# Designing an antibody Fv against arsenate reductase

The binder covers a loop and the adjoining helix of a Flavobacteriaceae arsenate reductase, a surface that mixes hydrophobic and charged side chains. All structures and binding effects here are model predictions, so experiments might show otherwise.

Target sequence: MGIFATNKNQITLIYNSETSVGKQIYSYVVDSKREVRTIDSSKTSITPTQWVEISKELGLEINQLINKEDPDFKKNFNKEIKLENQDWLKIIVNNPELIKFSILIIKNSFYILDTPSDFLKFTKDQED

Starting design: VH: QVQLKESGPGLVAPSQSLSITCTVSGFSLTIAKMHWVRQPPGKGLEWLGIIFGFGIPLYDSALMSRLSISKDNSKSQVFLKMNSLQSTDTAMYYCASSWLTEDTYIEYWGQGTLVTVSA VL: DVLMTQTPLSLPVSLGDQASISCRSSQIVTFNPNDTYLEWYLQKPGQSPKLLIYKASNRFSGVPDRFSGSGSGTDFTLKISGVEAEDLGVYYCFQNFLVPDTFGGGTQLEIK

Predicted complex (target, then binder):
Amino acid sequence: MGIFATNKNQITLIYNSETSVGKQIYSYVVDSKREVRTIDSSKTSITPTQWVEISKELGLEINQLINKEDPDFKKNFNKEIKLENQDWLKIIVNNPELIKFSILIIKNSFYILDTPSDFLKFTKDQED
Amino acid sequence: QVQLKESGPGLVAPSQSLSITCTVSGFSLTIAKMHWVRQPPGKGLEWLGIIFGFGIPLYDSALMSRLSISKDNSKSQVFLKMNSLQSTDTAMYYCASSWLTEDTYIEYWGQGTLVTVSA
Amino acid sequence: DVLMTQTPLSLPVSLGDQASISCRSSQIVTFNPNDTYLEWYLQKPGQSPKLLIYKASNRFSGVPDRFSGSGSGTDFTLKISGVEAEDLGVYYCFQNFLVPDTFGGGTQLEIK
Repeated sequence: MGIFATNKNQITLIYNSETSVGKQIYSYVVDSKREVRTIDSSKTSITPTQWVEISKELGLEINQLINKEDPDFKKNFNKEIKLENQDWLKIIVNNPELIKFSILIIKNSFYILDTPSDFLKFTKDQED
Repeated sequence: QVQLKESGPGLVAPSQSLSITCTVSGFSLTIAKMHWVRQPPGKGLEWLGIIFGFGIPLYDSALMSRLSISKDNSKSQVFLKMNSLQSTDTAMYYCASSWLTEDTYIEYWGQGTLVTVSA
Repeated sequence: DVLMTQTPLSLPVSLGDQASISCRSSQIVTFNPNDTYLEWYLQKPGQSPKLLIYKASNRFSGVPDRFSGSGSGTDFTLKISGVEAEDLGVYYCFQNFLVPDTFGGGTQLEIK
């Protein structure tokens, strides 16, 4: 199993530097002056086991990690397409840019960041 | 009646490119996954990659710099292209199919086409 | 990459014997507890491979019930009760959970 959070005082950001929103979230989180471990999914392969952990911790099915209305998805996919979970997982591992949100891990809890401003609710909690 | 038939060049010189066509009948490529698998003479099977019915390919990462899988739905054809051939690419090349919406096992195989890479 | 290790490499048998072939994966090939993406294929001489077993233990349509698959985690077994001449060939295990999908090295079932 992948292990994303190893220190309850450290936050972890999983983002994709190949996406505009991922770059923006990275800038907000890094500029927050909190101790942050960052994982760029475009440069570090997130394993299938790690994606399964992400989906379970977020309470989402594997296919729900993808926004099926996003132009990048629609470029190659019909939003009505049905696949087995293993095929969705293979697609995500090999096309991480299809995941449009970032993931914030604080004290072993996983949160979706869709926009840079989503991080603001956590800035008041950095002192625990 | 499902049939898959590979057509390839037979003999190819080193450093050249390989192109193999898999012609499919009995189903639409849009509802299938198409696999490429090779088998060097006297050796085991090696999976090379797939192309999904919706057109996205996935590859063995060790080969992806020189391997390309594509298809033409209207012609019921799947294509394998491999660049920079070496003698170790000599193998029987198979196309094979799975369905998109059921268990992912490989149900149908072509007869294979032998490609020999020799000076 | 998931390494699939088959044993034995060669399995000589007499007709009517039980045969047992082992396959070990270097990683767990399970998405959910009941979804193990492990398959068994038979390749007879001069032929393309044919599916026997999928999801570790399910017989494909038309496969005789003398073939049975079992196992979980990383350890899998194919058993053939009462080997017949038509069963001779090379058996491959195959995982299709992690890219690249990978075959085992093969087990040749042959008459002693």

Numbering runs sequentially along each chain, rather than by an antibody scheme. Binder residues are marked heavy or light, and all others belong to the target. Each variant is built on, and compared with, the best so far, called the working design.

## Heavy K33E / light F31L / light L98K

Problem: What follows from heavy K33E in CDR-H1, light F31L in CDR-L1 and light L98K in CDR-L3?

Solution: Predicted affinity falls sharply, and no reliable pose emerges. In the working design, heavy K33 forms a salt bridge with D87, light F31 rests on V52, I62, N85 and L89, and light L98 meets P48. Glutamate could repel D87, though any of the substitutions may contribute.

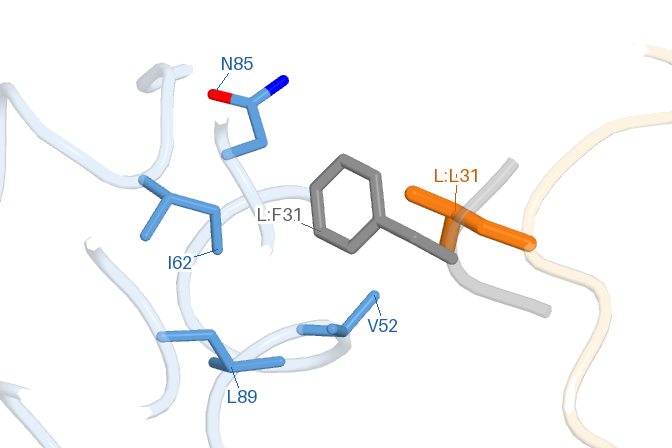
Light F31L overlaid on the earlier pose near V52, I62, N85 and L89, with the old side chain gray, the new orange and target residues blue. Each close-up shows one of several predicted models, with close polar atoms joined by dashes; the description keeps to bonds found in a majority of the models.

## Heavy T101S/T104D

Problem: How do heavy T101S/T104D in CDR-H3 fare?

Solution: The pair is predicted to be harmful. Heavy position 101 makes only glancing contact either way. Heavy D104 keeps threonine's hydrogen bond to Q86, but loses its packing on E84 and Q86 and brings a probably unfavorable negative charge near D87.

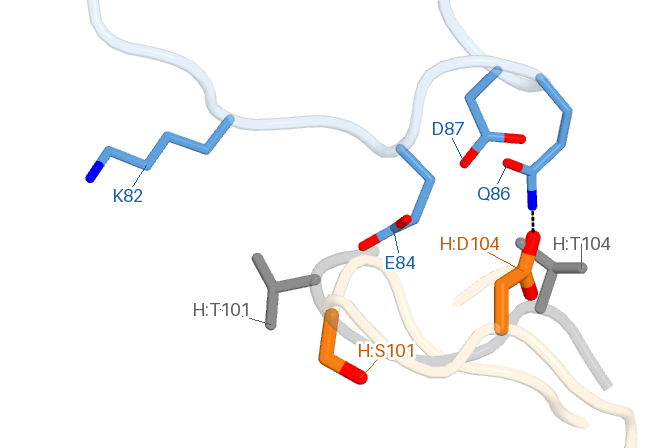
Heavy T101S/T104D with K82, E84, Q86 and D87.

## Heavy F54S/L100Q

Problem: What happens with the polar substitutions heavy F54S in CDR-H2 and heavy L100Q in CDR-H3?

Solution: Predicted affinity drops steeply, leaving the pose uncertain. Heavy F54 normally lies against F77, I81, L83 and I91, and heavy L100 against L83. Polar replacements probably cover this hydrophobic patch poorly.

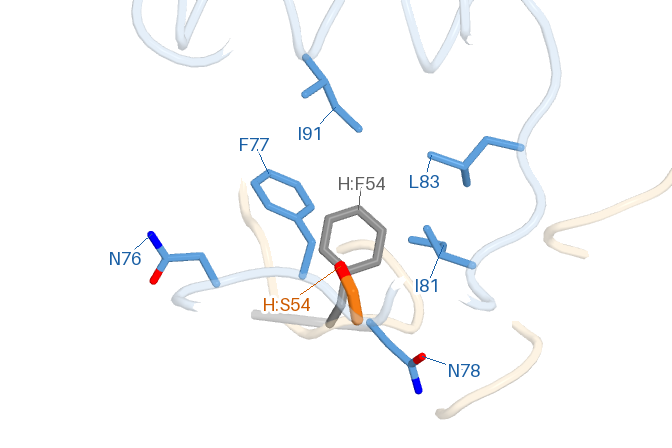
Heavy F54S with F77, I81, L83 and I91.

## Heavy F52P/I56L

Problem: How does CDR-H2 respond to heavy F52P/I56L?

Solution: The change is predicted to be very harmful, and the binder cannot be placed reliably. Heavy F52 ordinarily contacts D87 and I91, while heavy I56 meets N76 and F77. Proline removes an aromatic ring and may distort the loop.

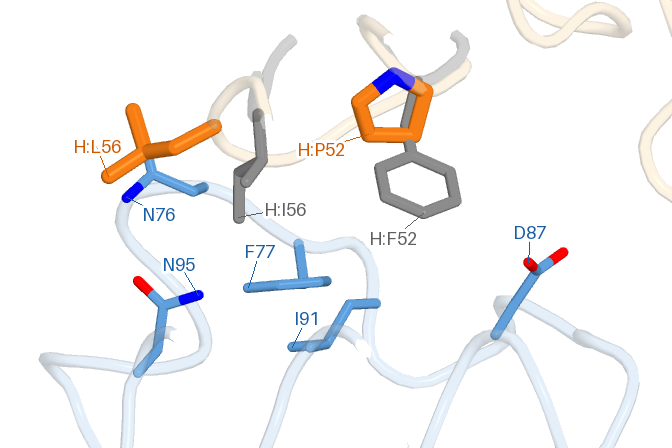
Heavy F52P/I56L overlaid on the earlier pose near N76, F77, D87 and I91.

## Heavy W99Y / light F31Y

Problem: What do heavy W99Y in CDR-H3 and light F31Y in CDR-L1 do?

Solution: Predicted affinity rises, and this becomes the working design. Heavy position 99 has no stable target contact either way, and light Y31 keeps only N85 of its former partners. The pose shifts: heavy T30 gains a hydrogen bond to N78, and heavy K33 and F52 reach L83. Heavy I56 leaves N76 and F77, and heavy T104 loses its bond to Q86. The new seating may explain the gain, but neither substitution can be credited alone.

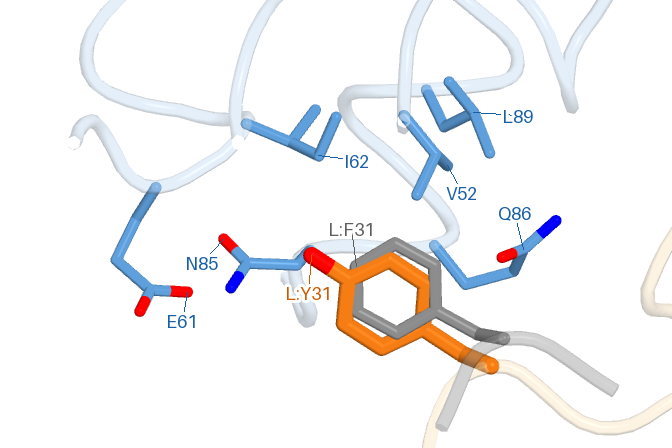
Light F31Y with V52, I62, N85 and L89.

## Heavy K33L/G53M / light Y37H

Problem: What comes of heavy K33L in CDR-H1, heavy G53M in CDR-H2 and light Y37H in CDR-L1?

Solution: Predicted affinity falls far, with no dependable pose. Leucine cannot form heavy K33's salt bridge with D87. Methionine may crowd I81, which heavy G53 just brushes, and histidine may be too short to copy light Y37's hydrogen bond to E84.

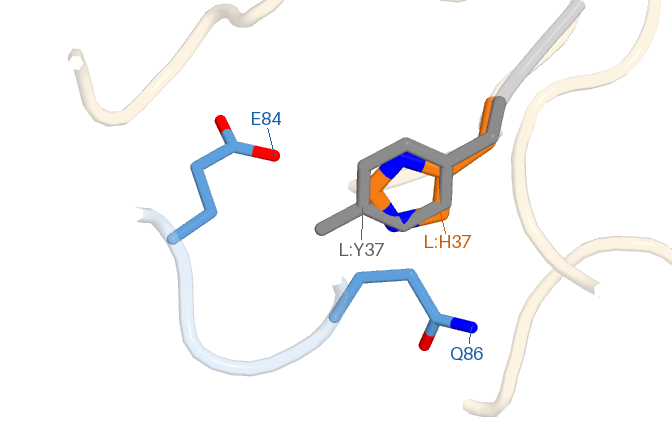
Light Y37H overlaid on the earlier pose near E84 and Q86.

## Heavy E102D/T104E

Problem: How do heavy E102D/T104E in CDR-H3 affect the design?

Solution: They are predicted to be harmless but bring no gain, so the working design stays. The shorter heavy D102 keeps K82 and loses E84. Heavy E104 packs against E84 as threonine does, and its negative charge near E84 and D87 carries no evident net cost.

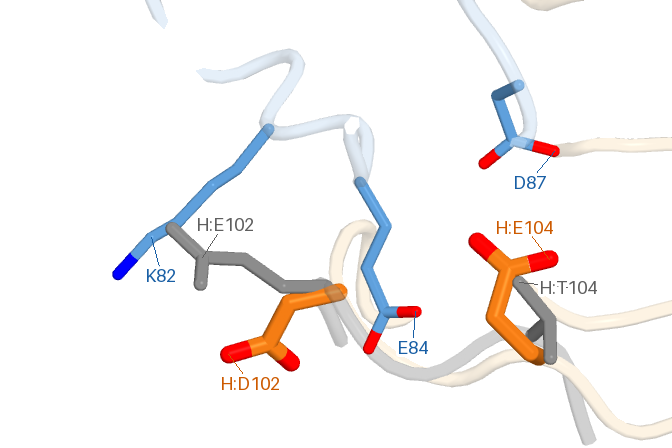
Heavy E102D/T104E with K82, E84 and D87.

## Heavy F52W/L58F / light V99Q

Problem: What results from heavy F52W/L58F in CDR-H2 with light V99Q in CDR-L3?

Solution: A large fall in affinity is predicted, and the pose is unresolved. Heavy F52 normally fits against L83, D87 and I91, heavy L58 against K90 and N94, and light V99 against K90. Larger side chains may overcrowd this helix face.

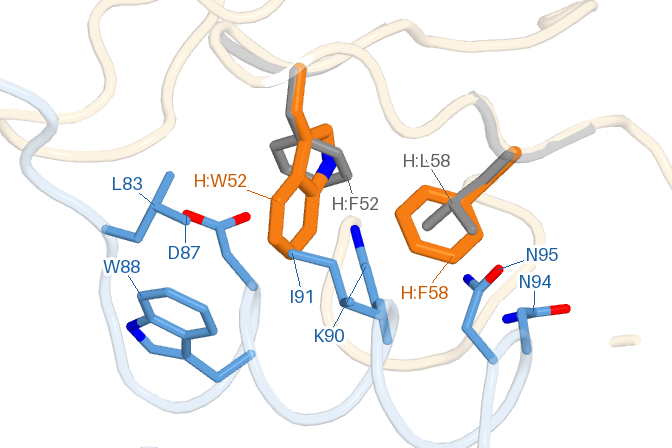
Heavy F52W/L58F overlaid on the earlier pose near L83, D87, K90, I91 and N94.

## Light F97I/D101M

Problem: How does CDR-L3 take light F97I/D101M?

Solution: The pair is predicted to be strongly harmful and yields no trustworthy pose. Light F97 ordinarily rests on Q86 and hydrogen-bonds to it through the backbone. Light D101 forms a salt bridge with K90, which methionine cannot replace.

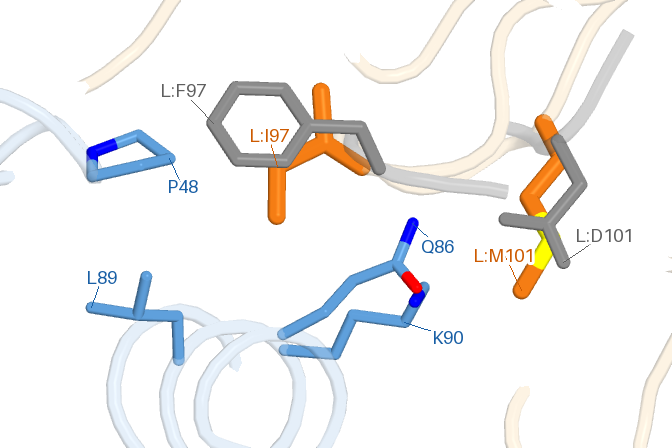
Light F97I/D101M with P48, Q86, L89 and K90.

## Heavy F54L / light F97I

Problem: What if heavy F54L in CDR-H2 accompanies light F97I?

Solution: Predicted affinity falls. Heavy L54 keeps F73, F77, I81 and L83 but gives up N76, W88 and I91, suggesting that leucine underfills the patch. Light I97 touches P48 and Q86 without the backbone bond, and heavy T30 loses its bond to N78. A pose survives light F97I here, which casts suspicion on light D101M in the previous variant.

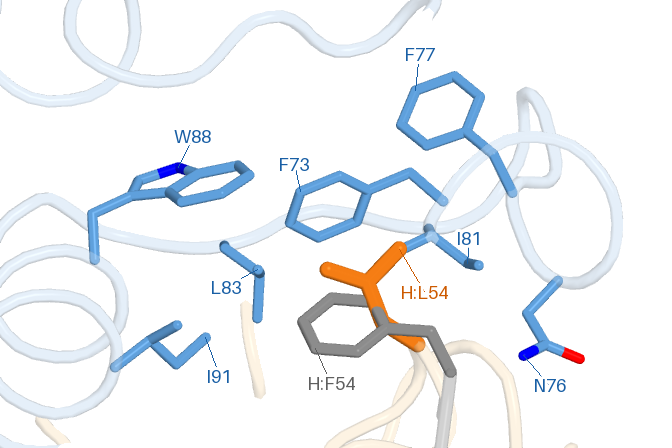
Heavy F54L with F73, F77, I81, L83, W88 and I91.

## Heavy I31L/I56T / light D101A

Problem: What is the effect of heavy I31L in CDR-H1, heavy I56T in CDR-H2 and light D101A in CDR-L3?

Solution: Predicted affinity plunges, and the placement is doubtful. In the working design, heavy I31 contacts N78 and E80, while heavy I56 only grazes the target. Removing light D101's salt bridge with K90 is again a plausible cause.

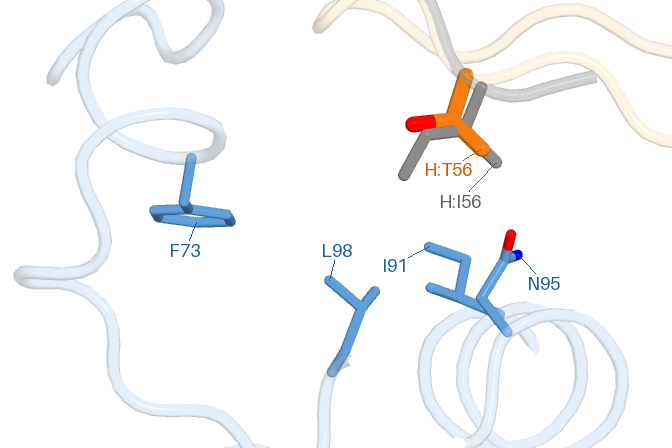
Heavy I56T with F73, I91, N95 and L98.

## Heavy T101I/E102D

Problem: What do heavy T101I/E102D do in CDR-H3?

Solution: Together they are predicted to be harmful. Heavy I101 skims K82 much as threonine does, while heavy position 102 loosens on K82 and E84. The backbone bond to Q86 passes from light F97 to light N96. Heavy E102D is tolerated in its earlier pairing, so isoleucine or the combination may be responsible.

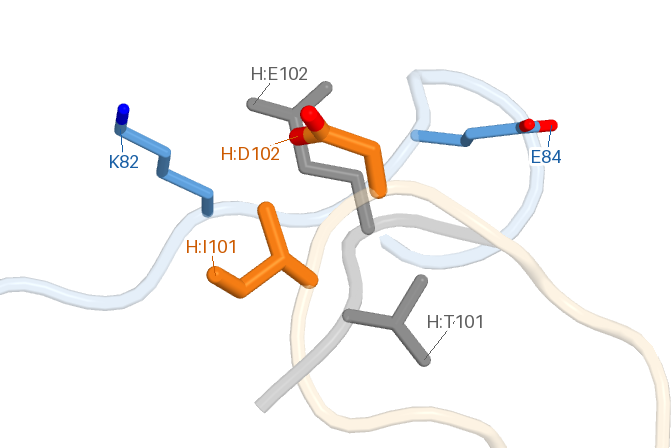
Heavy T101I/E102D with K82 and E84.

## Heavy F54Y / light F97G/D101L

Problem: How does heavy F54Y in CDR-H2 fare alongside light F97G/D101L in CDR-L3?

Solution: Predicted affinity falls steeply. The pose shifts, with heavy Y54 leaving the hydrophobic patch for K56. Light G97 loses Q86, and light L101 has no stable partner in place of K90. Contacts on both chains are disrupted, so the added hydroxyl cannot be singled out.

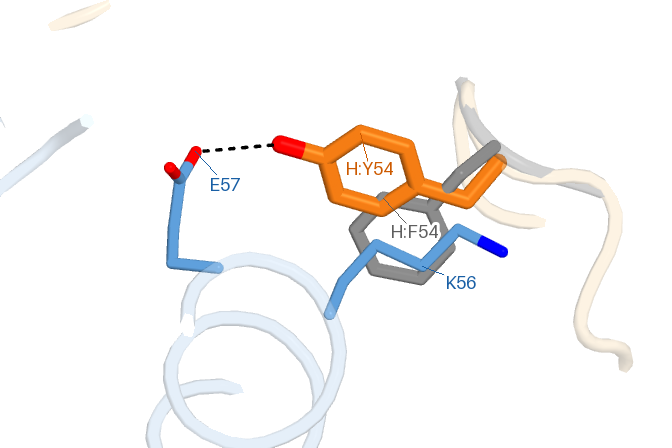
Heavy F54Y near K56 and E57, with the old binder overlaid on the new pose.

## Heavy E102I/T104K

Problem: What follows from heavy E102I/T104K in CDR-H3?

Solution: These are predicted to be very harmful, with no credible pose. Heavy E102 normally lies against K82 and E84, and heavy T104 against E84. Lysine might seem suited to that acidic neighbor, but its length, or the loss of glutamate beside K82, may outweigh any attraction.

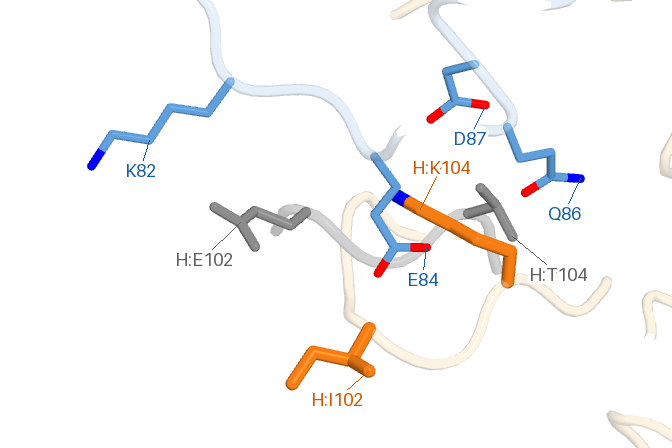
Heavy E102I/T104K with K82, E84, Q86 and D87.

## Heavy T101S/D103K / light D35N

Problem: What happens with heavy T101S/D103K in CDR-H3 and light D35N in CDR-L1?

Solution: The set is predicted to be helpful and becomes the working design. Heavy S101 hydrogen-bonds to the backbone of K82, which threonine only brushes. Heavy D103K removes a negative charge near E84, though the lysine finds no stable partner. Light position 35 stays out of steady contact, and light Y31 loses N85. The new bond and reduced repulsion may both help; heavy T101S forms no such bond in its earlier variant.

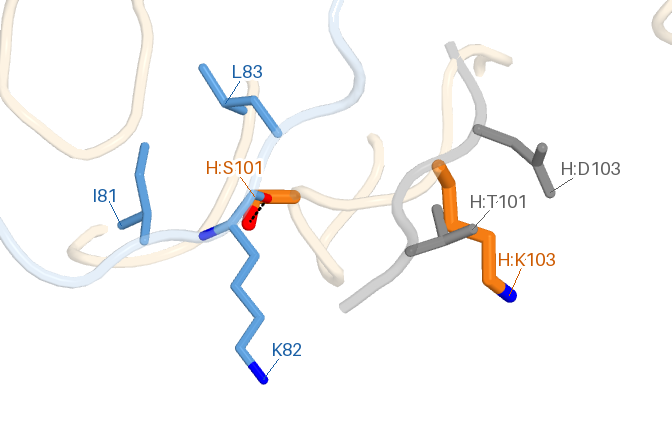
Heavy T101S/D103K near I81, K82 and L83, with the old binder overlaid on the new pose.

## Heavy I106L / light N32D

Problem: What do heavy I106L in CDR-H3 and light N32D in CDR-L1 change?

Solution: Predicted affinity rises, and both are carried forward. Neither position contacts the target steadily, before or after, so direct contacts do not explain the result. Light Y31 regains N85 and light Y37 gains packing on E84, perhaps through small loop adjustments.

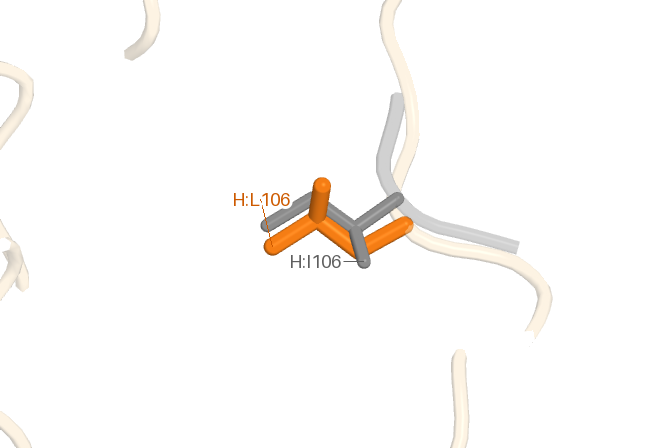
Heavy I106L, with no target residue close enough to draw.

## Light Y31F/F97V

Problem: How do light Y31F in CDR-L1 and light F97V in CDR-L3 fare?

Solution: A sharp loss of affinity is predicted. Light position 31 moves from N85, Q86 and L89 to P48 and T49. Light V97 still touches Q86, but the backbone bond passes to light N96, and light Y37 loses E84. Either substitution may unsettle the light chain's fit.

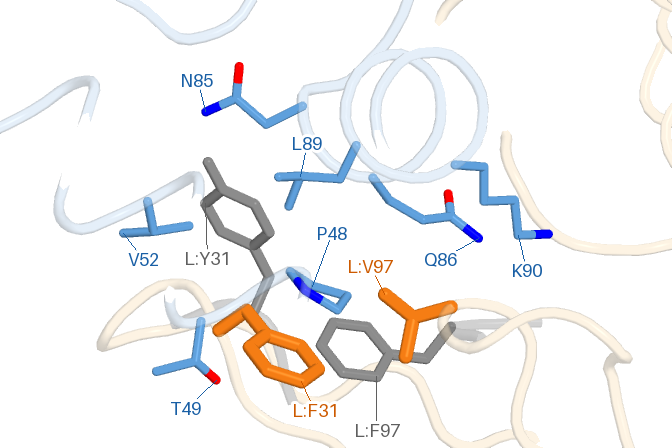
Light Y31F/F97V with P48, T49, N85, Q86 and L89.

## The resulting design

The best design carries heavy W99Y/T101S/D103K/I106L and light F31Y/N32D/D35N. Its predicted affinity is far above the start's, and its interface is modelled with confidence.

Final design: VH: QVQLKESGPGLVAPSQSLSITCTVSGFSLTIAKMHWVRQPPGKGLEWLGIIFGFGIPLYDSALMSRLSISKDNSKSQVFLKMNSLQSTDTAMYYCASSYLSEKTYLEYWGQGTLVTVSA VL: DVLMTQTPLSLPVSLGDQASISCRSSQIVTYDPNNTYLEWYLQKPGQSPKLLIYKASNRFSGVPDRFSGSGSGTDFTLKISGVEAEDLGVYYCFQNFLVPDTFGGGTQLEIK

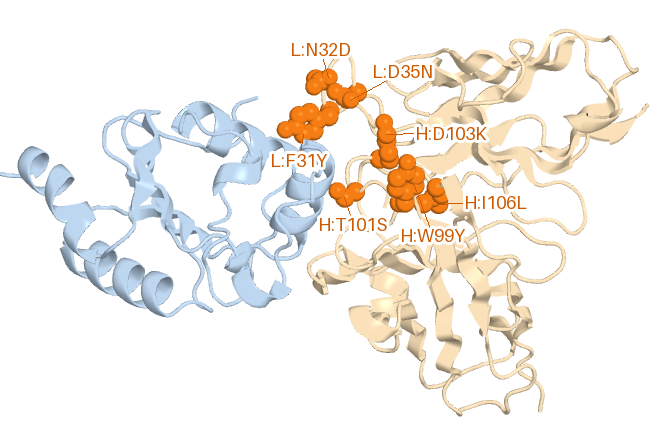
The whole final complex, with the target pale blue, the binder pale orange and side chains that differ from the start as orange spheres.

## What this target wants

The predictions favor phenylalanine at heavy 52 and 54, covering the hydrophobic patch around F77, I81, L83 and I91. They also favor complementary charges along the helix: heavy K33 for D87 and light D101 for K90.

At the loop, the favored arrangement has small, polar heavy S101 and the backbone of heavy E102 bonding to K82, with heavy T30 bonding to N78. Light Y37 and light K55 engage E84, while the aromatic light Y31 and light F97 cover the region around Q86.

The predictions argue against removing the helix salt bridges, resizing the central aromatics or placing aspartate at heavy 103 near E84. Because substitutions come in groups, these preferences are inferences about individual positions.